Designing a minibinder against a Staphylococcus phage head closure protein

The target is a phage head closure protein from Staphylococcus: MAYHYRNKIEILEEQENDGPEAFGSTKVVIATPWADVKTMKGNEFQQWRLTANKENVRFIIRYRKGINPRQYVRYNGKDYNIVSVTNDNGMNQTLTIFAEVSD

The starting design is a three-helix minibinder of 69 residues: DEEDLIVEANDLADRAEDYLGAAGGRPFTPAQRRDVRALMARMRELLRRIPSPEDKRERRAILRRLEAQ

Structure prediction before any mutation:
Amino acid sequence: MAYHYRNKIEILEEQENDGPEAFGSTKVVIATPWADVKTMKGNEFQQWRLTANKENVRFIIRYRKGINPRQYVRYNGKDYNIVSVTNDNGMNQTLTIFAEVSD
Amino acid sequence: DEEDLIVEANDLADRAEDYLGAAGGRPFTPAQRRDVRALMARMRELLRRIPSPEDKRERRAILRRLEAQ
Repeated sequence: MAYHYRNKIEILEEQENDGPEAFGSTKVVIATPWADVKTMKGNEFQQWRLTANKENVRFIIRYRKGINPRQYVRYNGKDYNIVSVTNDNGMNQTLTIFAEVSD
Repeated sequence: DEEDLIVEANDLADRAEDYLGAAGGRPFTPAQRRDVRALMARMRELLRRIPSPEDKRERRAILRRLEAQ
């Protein structure tokens, strides 16, 4: 499978500030990999009834550790919630990040 | 181990894309070429230890792009 890693994306993780407020967390960029970006229809996503009304994107990156569904992708000025991460442990060892626009 | 080699090779691949993007289609400057040469040398070293033929093919394609720039 050939991918074109032509889009730079940011992976972000929420980190709590030392404050007691509900707004006391900050999204911190933890990685800036290059990605192939592919849109997908909601019917290709197992969470169809929610994702049918939201922008859904696949971000394909080269394998790395530490990517999980509690994190976010920032791309083209939008934040996306990571829904799932598929780890390809075979040849080419890529991660596919399934994400939907965050509100 | 093998996972760590793959992770490092992938980091170098992403850094290679950074250099290619910074060049904007122009030939690398001498300073850029110096940095790119070091990256290419490290990537070639890692390639000899990575067992996957498909990973090797992608990394060689990146090296060719860096060389041509």

The site combines the target's positively charged Lys8, Arg62 and Lys65 with its aromatic Trp34 and Tyr63. The binder lays its first helix across them, while its Asp14 and, from the third helix, Glu58 form salt bridges to target Arg62. None of these binders has been made or assayed, so every structure and outcome is a prediction. Each round alters the parent, meaning the best design so far.

Q: Is predicted binding diminished in the Glu3Tyr, Ala13Glu, Asp14Leu, Glu54Thr variant?

A: Yes, greatly, and the variant cannot be placed reliably on the target. The parent's Asp14 pairs with target Arg62 and hydrogen bonds to the backbone of target Trp34. A leucine side chain can do neither, though the other changes may share the blame.

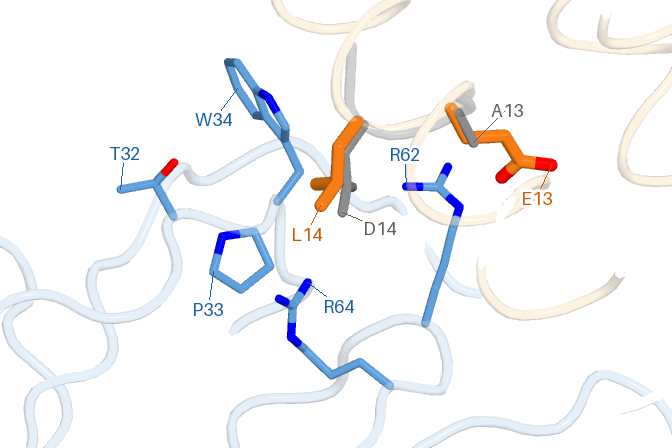
Asp14Leu and Ala13Glu are overlaid on the parent's pose near target Trp34 and Arg62, with old side chains gray, new ones orange and target residues blue. Only one of the repeated predictions is pictured each time, with dashes for its possible hydrogen bonds; the description keeps to bonds found in a majority of the models.

Q: If you try Glu17Gln and Ile50Leu, what outcome would you anticipate?

A: A large predicted improvement, making this the new parent. Glu17 only rests against target Trp34; Gln17 keeps that contact and adds hydrogen bonds to target Arg62 and the backbone of target Tyr5. An amide both donates and accepts hydrogen bonds, which may explain the gain. However, binder Arg59 also loses its like-charge approach to target Arg62, and Leu50, in a loop without steady target contact, could help indirectly.

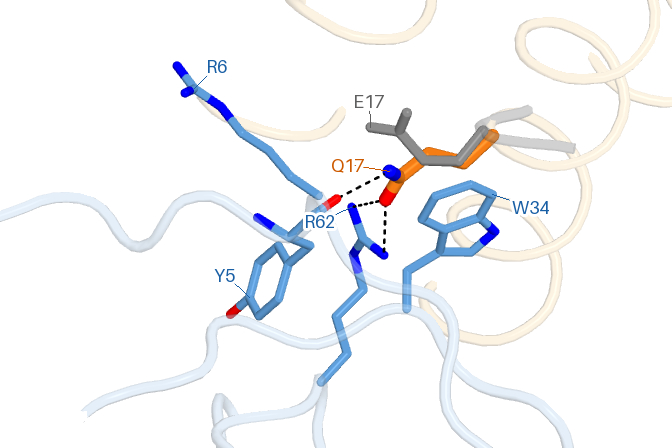
Glu17Gln is shown with target Tyr5, Trp34 and Arg62.

Q: Following Asp14Tyr, Gln17Leu, Ser52His and Ile62Glu, how does the binder compare with the parent?

A: It is predicted to bind far worse, with no dependable pose. Binder Ser52 and Ile62 only graze the target, so the likelier cause is losing the bonds that Asp14 and Gln17 make to target Arg62 and the target backbone.

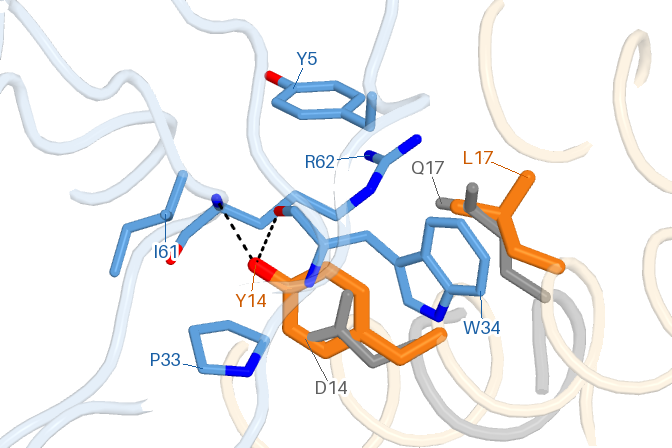
Asp14Tyr and Gln17Leu are shown with target Tyr5, Trp34 and Arg62.

Q: Is binding impaired by Gln17Ile and Glu67Arg?

A: Yes, severely in the prediction, which leaves the binder's placement uncertain. Glu67 has no lasting target contact, which points suspicion at position 17, where isoleucine cannot reproduce glutamine's hydrogen bonds.

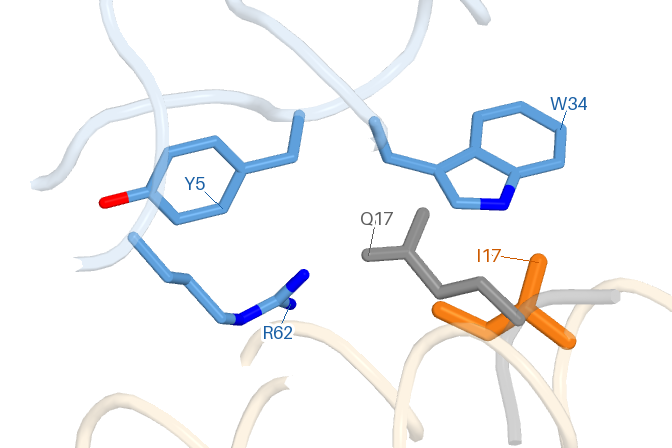
Gln17Ile is overlaid on the parent's pose beside target Tyr5, Trp34 and Arg62.

Q: Are Glu3Met and Val7Gln together favourable or unfavourable for binding?

A: Strongly unfavourable, as modelled, and no clear pose emerges. In the parent, both residues lie against target Tyr63, and Glu3 hydrogen bonds to it. Polar glutamine may cover that ring less well than compact, nonpolar valine.

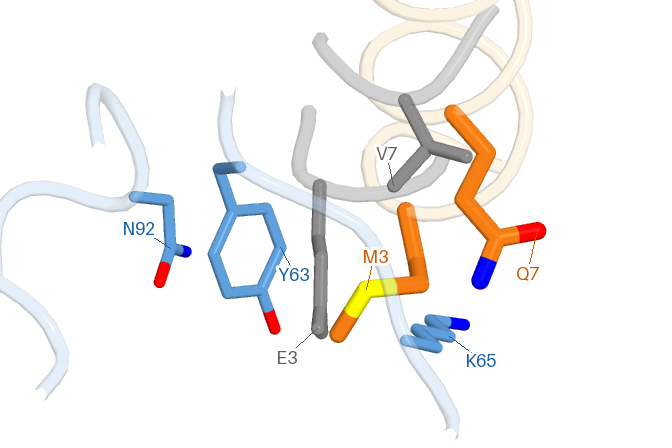
Glu3Met and Val7Gln are overlaid on the parent's pose near target Tyr63 and Lys65.

Q: Should I expect Glu3Asp, Asn10Ser, Ser52Thr and Glu54Arg to boost binding?

A: No, expect a steep decline, with no trustworthy placement. The parent's Asn10 hydrogen bonds to the backbone of target Tyr63, and its Glu54 to target Gln93. Serine may be too short to replace Asn10, but the changes cannot be separated.

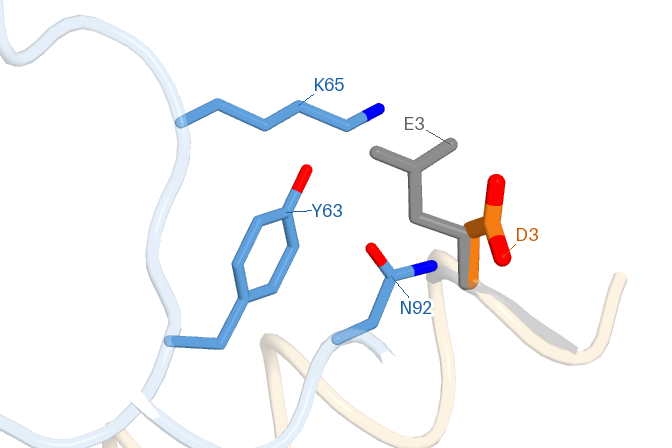
Glu3Asp is overlaid on the parent's pose near target Tyr63, Lys65 and Asn92.

Q: Is predicted binding diminished in the Glu3Met, Gln17Tyr, Glu54Thr, Asp55Gln variant?

A: Yes, sharply. Met3 sits against target Tyr63 and Asn92, and Tyr17 against target Trp34 and Arg62, but the hydrogen bonds from binder positions 3, 17 and 54 are gone. Packing alone apparently does not compensate.

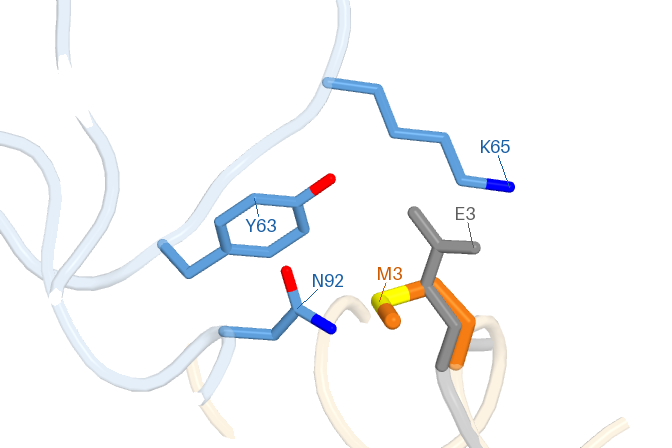
Glu3Met is shown with target Tyr63, Lys65 and Asn92.

Q: If you try Ile6Leu and Glu58Ile, what would you anticipate?

A: A large predicted decline, leaving the pose unresolved. In the parent, Ile6 touches target Asn92 and Glu58 pairs with target Arg62. Removing that negative charge seems more damaging than exchanging similar hydrophobic side chains at position 6.

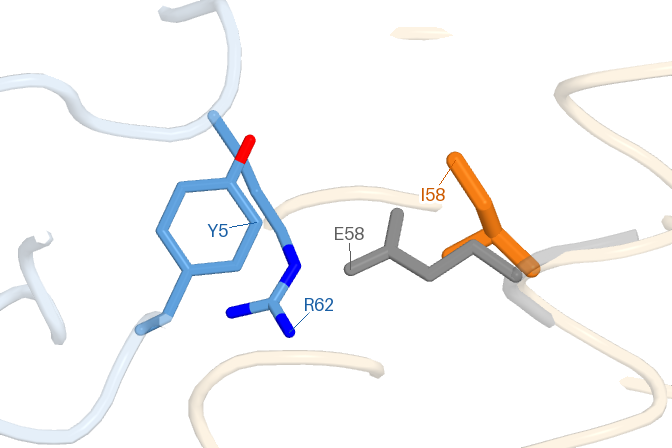
Glu58Ile is overlaid on the parent's pose beside target Tyr5 and Arg62.

Q: Following Glu2Asp, Gly21Ala, Gln32Glu and Asp55Gln, how does the binder compare with the parent?

A: It is predicted to bind better, and all four changes carry forward. Ala21, on the first helix, reaches target Trp34 where glycine made no steady contact, and alanine generally stabilizes helices. Gln55, on the third, settles against target Gln93, which aspartate only brushed. Either could contribute, while positions 2 and 32 stay off the interface. The gain comes despite binder Arg59 again approaching target Arg62.

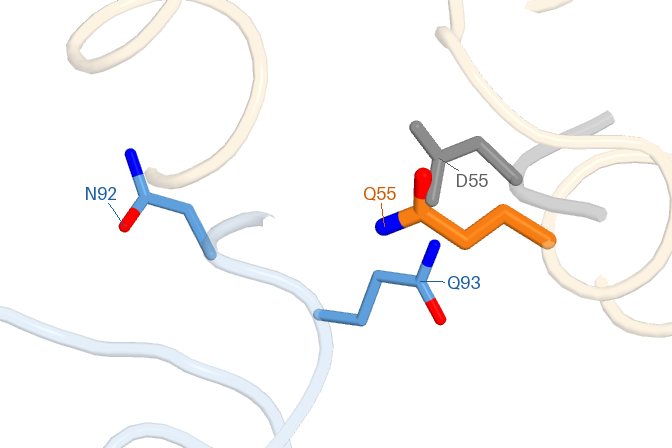
Asp55Gln is shown with target Asn92 and Gln93.

Q: Is binding impaired by Glu3Asp, Gln17Asp, Gln55Glu and Glu58Tyr?

A: Yes, predicted binding is heavily impaired. Asp17 gains a salt bridge to target Arg62 but loses the bond to the backbone of target Tyr5, while Tyr58 reduces a salt bridge to a hydrogen bond. Asp3 shifts to target Asn92, and Glu55 scarcely meets target Gln93. The new charge pair seemingly cannot offset the losses.

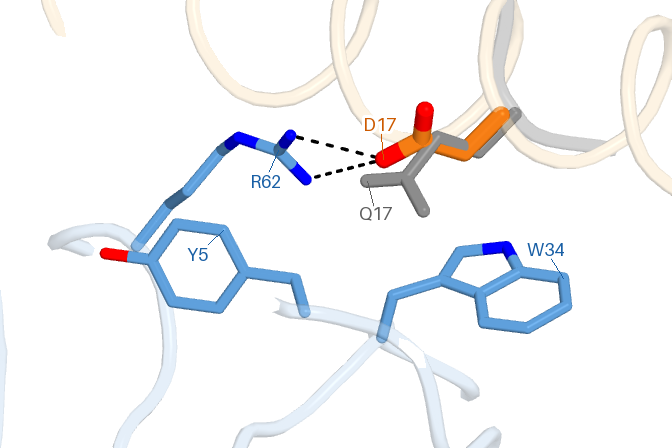
Gln17Asp is shown with target Tyr5, Trp34 and Arg62.

Q: Are Glu3Asp and Ile6Gly together favourable or unfavourable?

A: Neither; they look neutral in the prediction, and the parent stays. Position 3 lets go of target Tyr63 and Lys65, and position 6 of target Asn92. These contacts therefore appear dispensable, suggesting that the earlier declines involving Glu3Asp owe more to its companions.

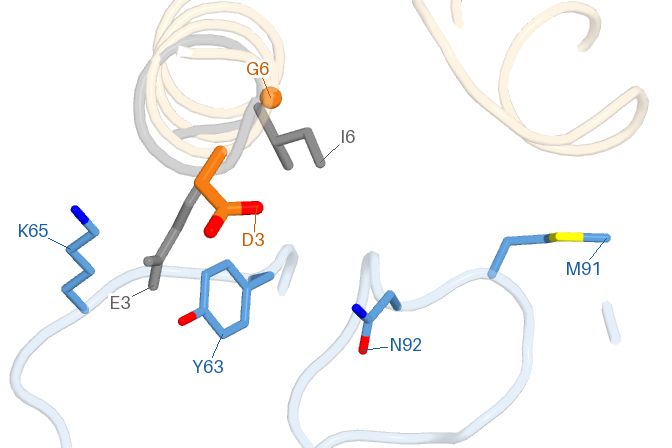
Glu3Asp and Ile6Gly are shown with target Tyr63, Lys65 and Asn92.

Q: Should I expect Gln17Tyr and Gln55Asp to boost binding?

A: No, expect a large decline and no well-defined pose. Asp55 was present in the earlier parents, so tyrosine is the stronger suspect. Its bulky ring probably cannot match glutamine's bridge between target Tyr5 and Arg62.

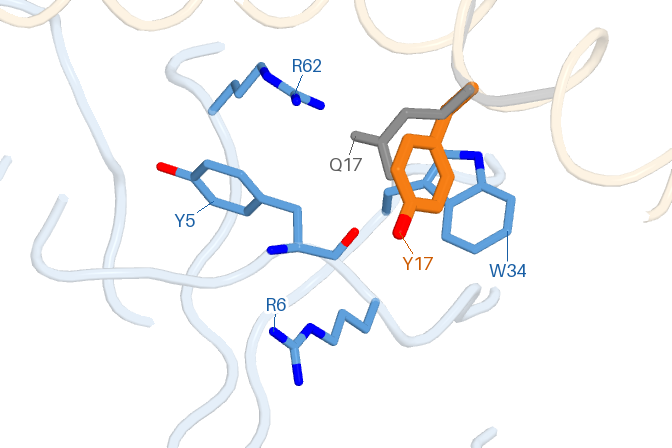
Gln17Tyr is overlaid on the parent's pose beside target Tyr5, Trp34 and Arg62.

Q: Is predicted binding diminished in the Glu3Leu, Asn10Tyr variant?

A: Yes, greatly, and its position on the target is unclear. Leucine gives up Glu3's hydrogen bond, but position 10 may matter more. Asn10 fits against target Arg62 while bonding to the neighbouring backbone, where tyrosine is plausibly too large.

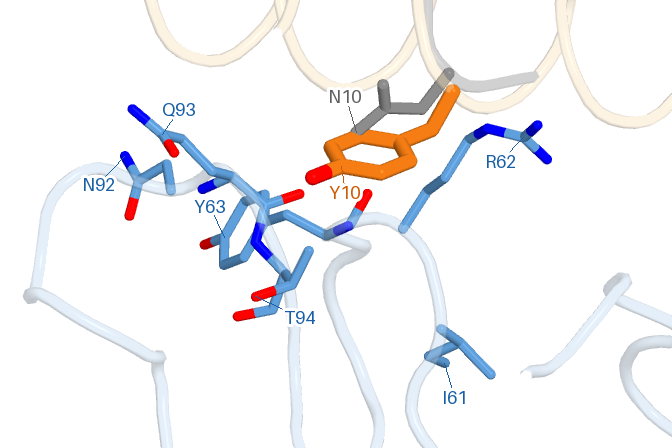
Asn10Tyr is overlaid on the parent's pose near target Arg62 and Tyr63.

Q: What would you anticipate from Asp2Glu, Glu3Asp, Ala31Gly and Ile62Val?

A: A decline in predicted binding. Asp3 trades target Tyr63 and Lys65 for target Asn92, and binder Glu58 slips off target Tyr5. The other changed residues make little or no contact, so the interface gives no clear explanation. Glycine might loosen the second helix.

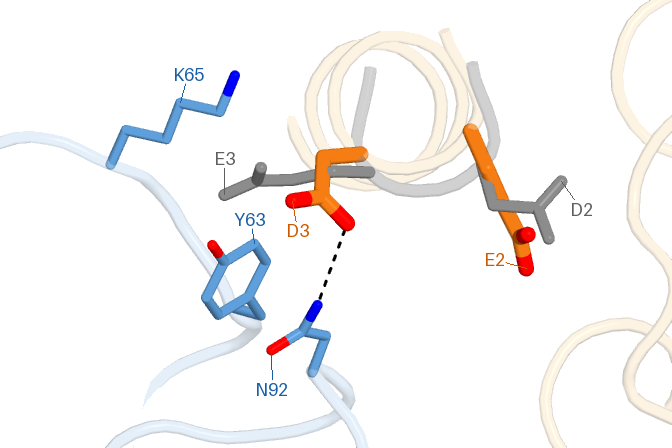
Glu3Asp and Asp2Glu are shown with target Tyr63, Lys65 and Asn92.

Q: Following Gln55Asp and Glu58Tyr, how does the binder compare with the parent?

A: It is predicted to bind worse. Asp55 hydrogen bonds to target Gln93, but Tyr58 offers target Arg62 only a hydrogen bond in place of a salt bridge and loses contact with target Tyr5. As with Glu58Ile, the result suggests that negative charge is useful here.

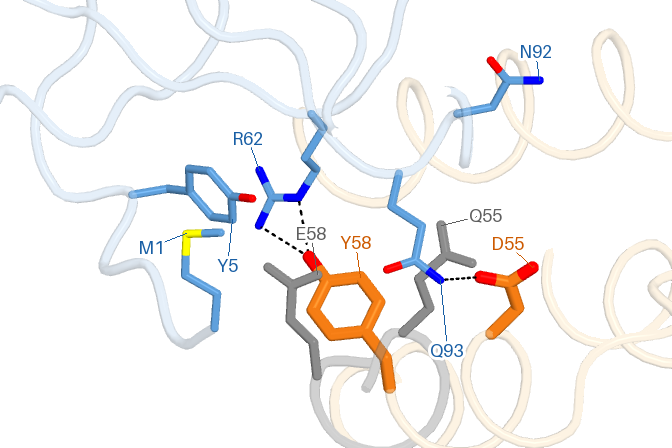
Glu58Tyr and Gln55Asp are shown with target Tyr5, Arg62 and Gln93.

Q: Is binding impaired by Asn10Glu and Ala13Leu?

A: Yes, modelled binding falls steeply, without a reliable pose. The parent's Asn10 and Ala13 both sit against target Arg62. Longer side chains may crowd it, even when one brings a complementary charge.

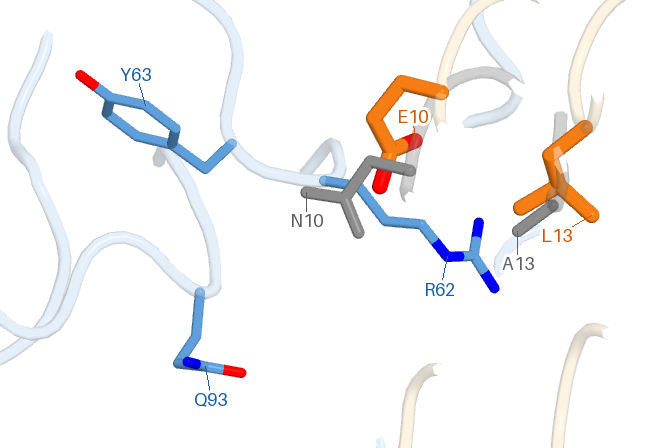
Asn10Glu and Ala13Leu are shown with target Arg62 and Tyr63.

Q: Are Gln17Ile and Asp18Met together favourable or unfavourable?

A: Very unfavourable in the prediction, with no settled placement. Besides Gln17's hydrogen bonds, this removes Asp18's salt bridge to target Lys8 and its hydrogen bond to target Trp34. Nonpolar side chains probably leave those polar groups without partners.

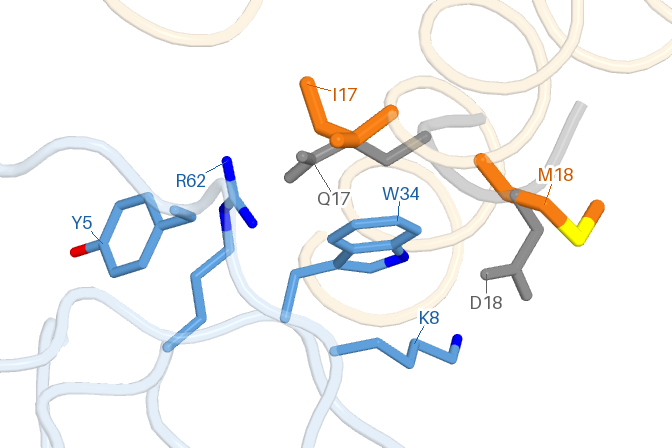
Gln17Ile and Asp18Met are shown with target Tyr5, Lys8, Trp34 and Arg62.

Q: Should I expect Val7Leu, Asp14Tyr, Gln17Met and Glu58Arg to boost binding?

A: No, expect a large decline and an uncertain pose. Target Arg62 loses its acidic partners, binder Asp14 and Glu58, along with the amide of Gln17. The binder's new Arg58 may also repel it.

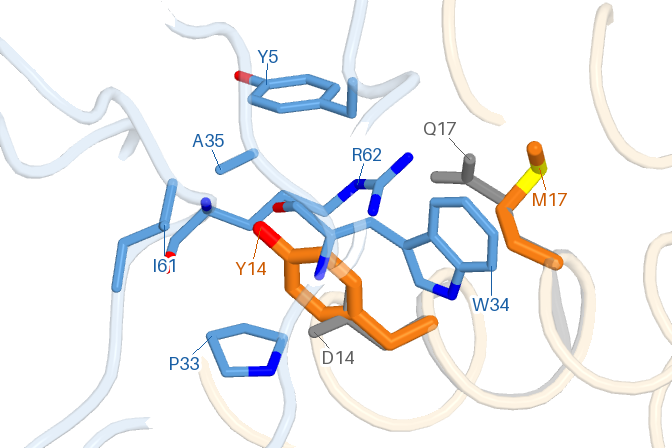
Asp14Tyr and Gln17Met are overlaid on the parent's pose near target Tyr5, Trp34 and Arg62.

The best design carries Glu2Asp, Glu17Gln, Gly21Ala, Gln32Glu, Ile50Leu and Asp55Gln, and is predicted to bind far better than the start, with a confidently modelled interface.

Its sequence is: DDEDLIVEANDLADRAQDYLAAAGGRPFTPAERRDVRALMARMRELLRRLPSPEQKRERRAILRRLEAQ

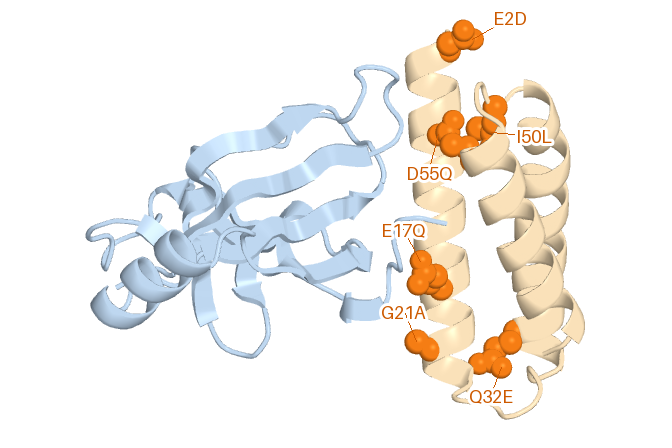
The final complex shows the target in pale blue and the binder in pale orange, with side chains that differ from the start as orange spheres.

The predictions favour a binder that surrounds target Arg62 with acids at positions 14 and 58, amides at 10 and 17, and a small residue at 13. Binder Asn10, Asp14 and Gln17 also hydrogen bond to the target backbone. Around this core, they favour Asp18 beside target Lys8, Val7 on target Tyr63, Ala21 on target Trp34 and Gln55 on target Gln93, while the contacts of binder positions 3 and 6 seem optional. Because every round combines changes, these preferences are inferences. The designs predicted to do best avoid bulky or nonpolar replacements at 10, 14 and 17 and keep the negative charge at 58.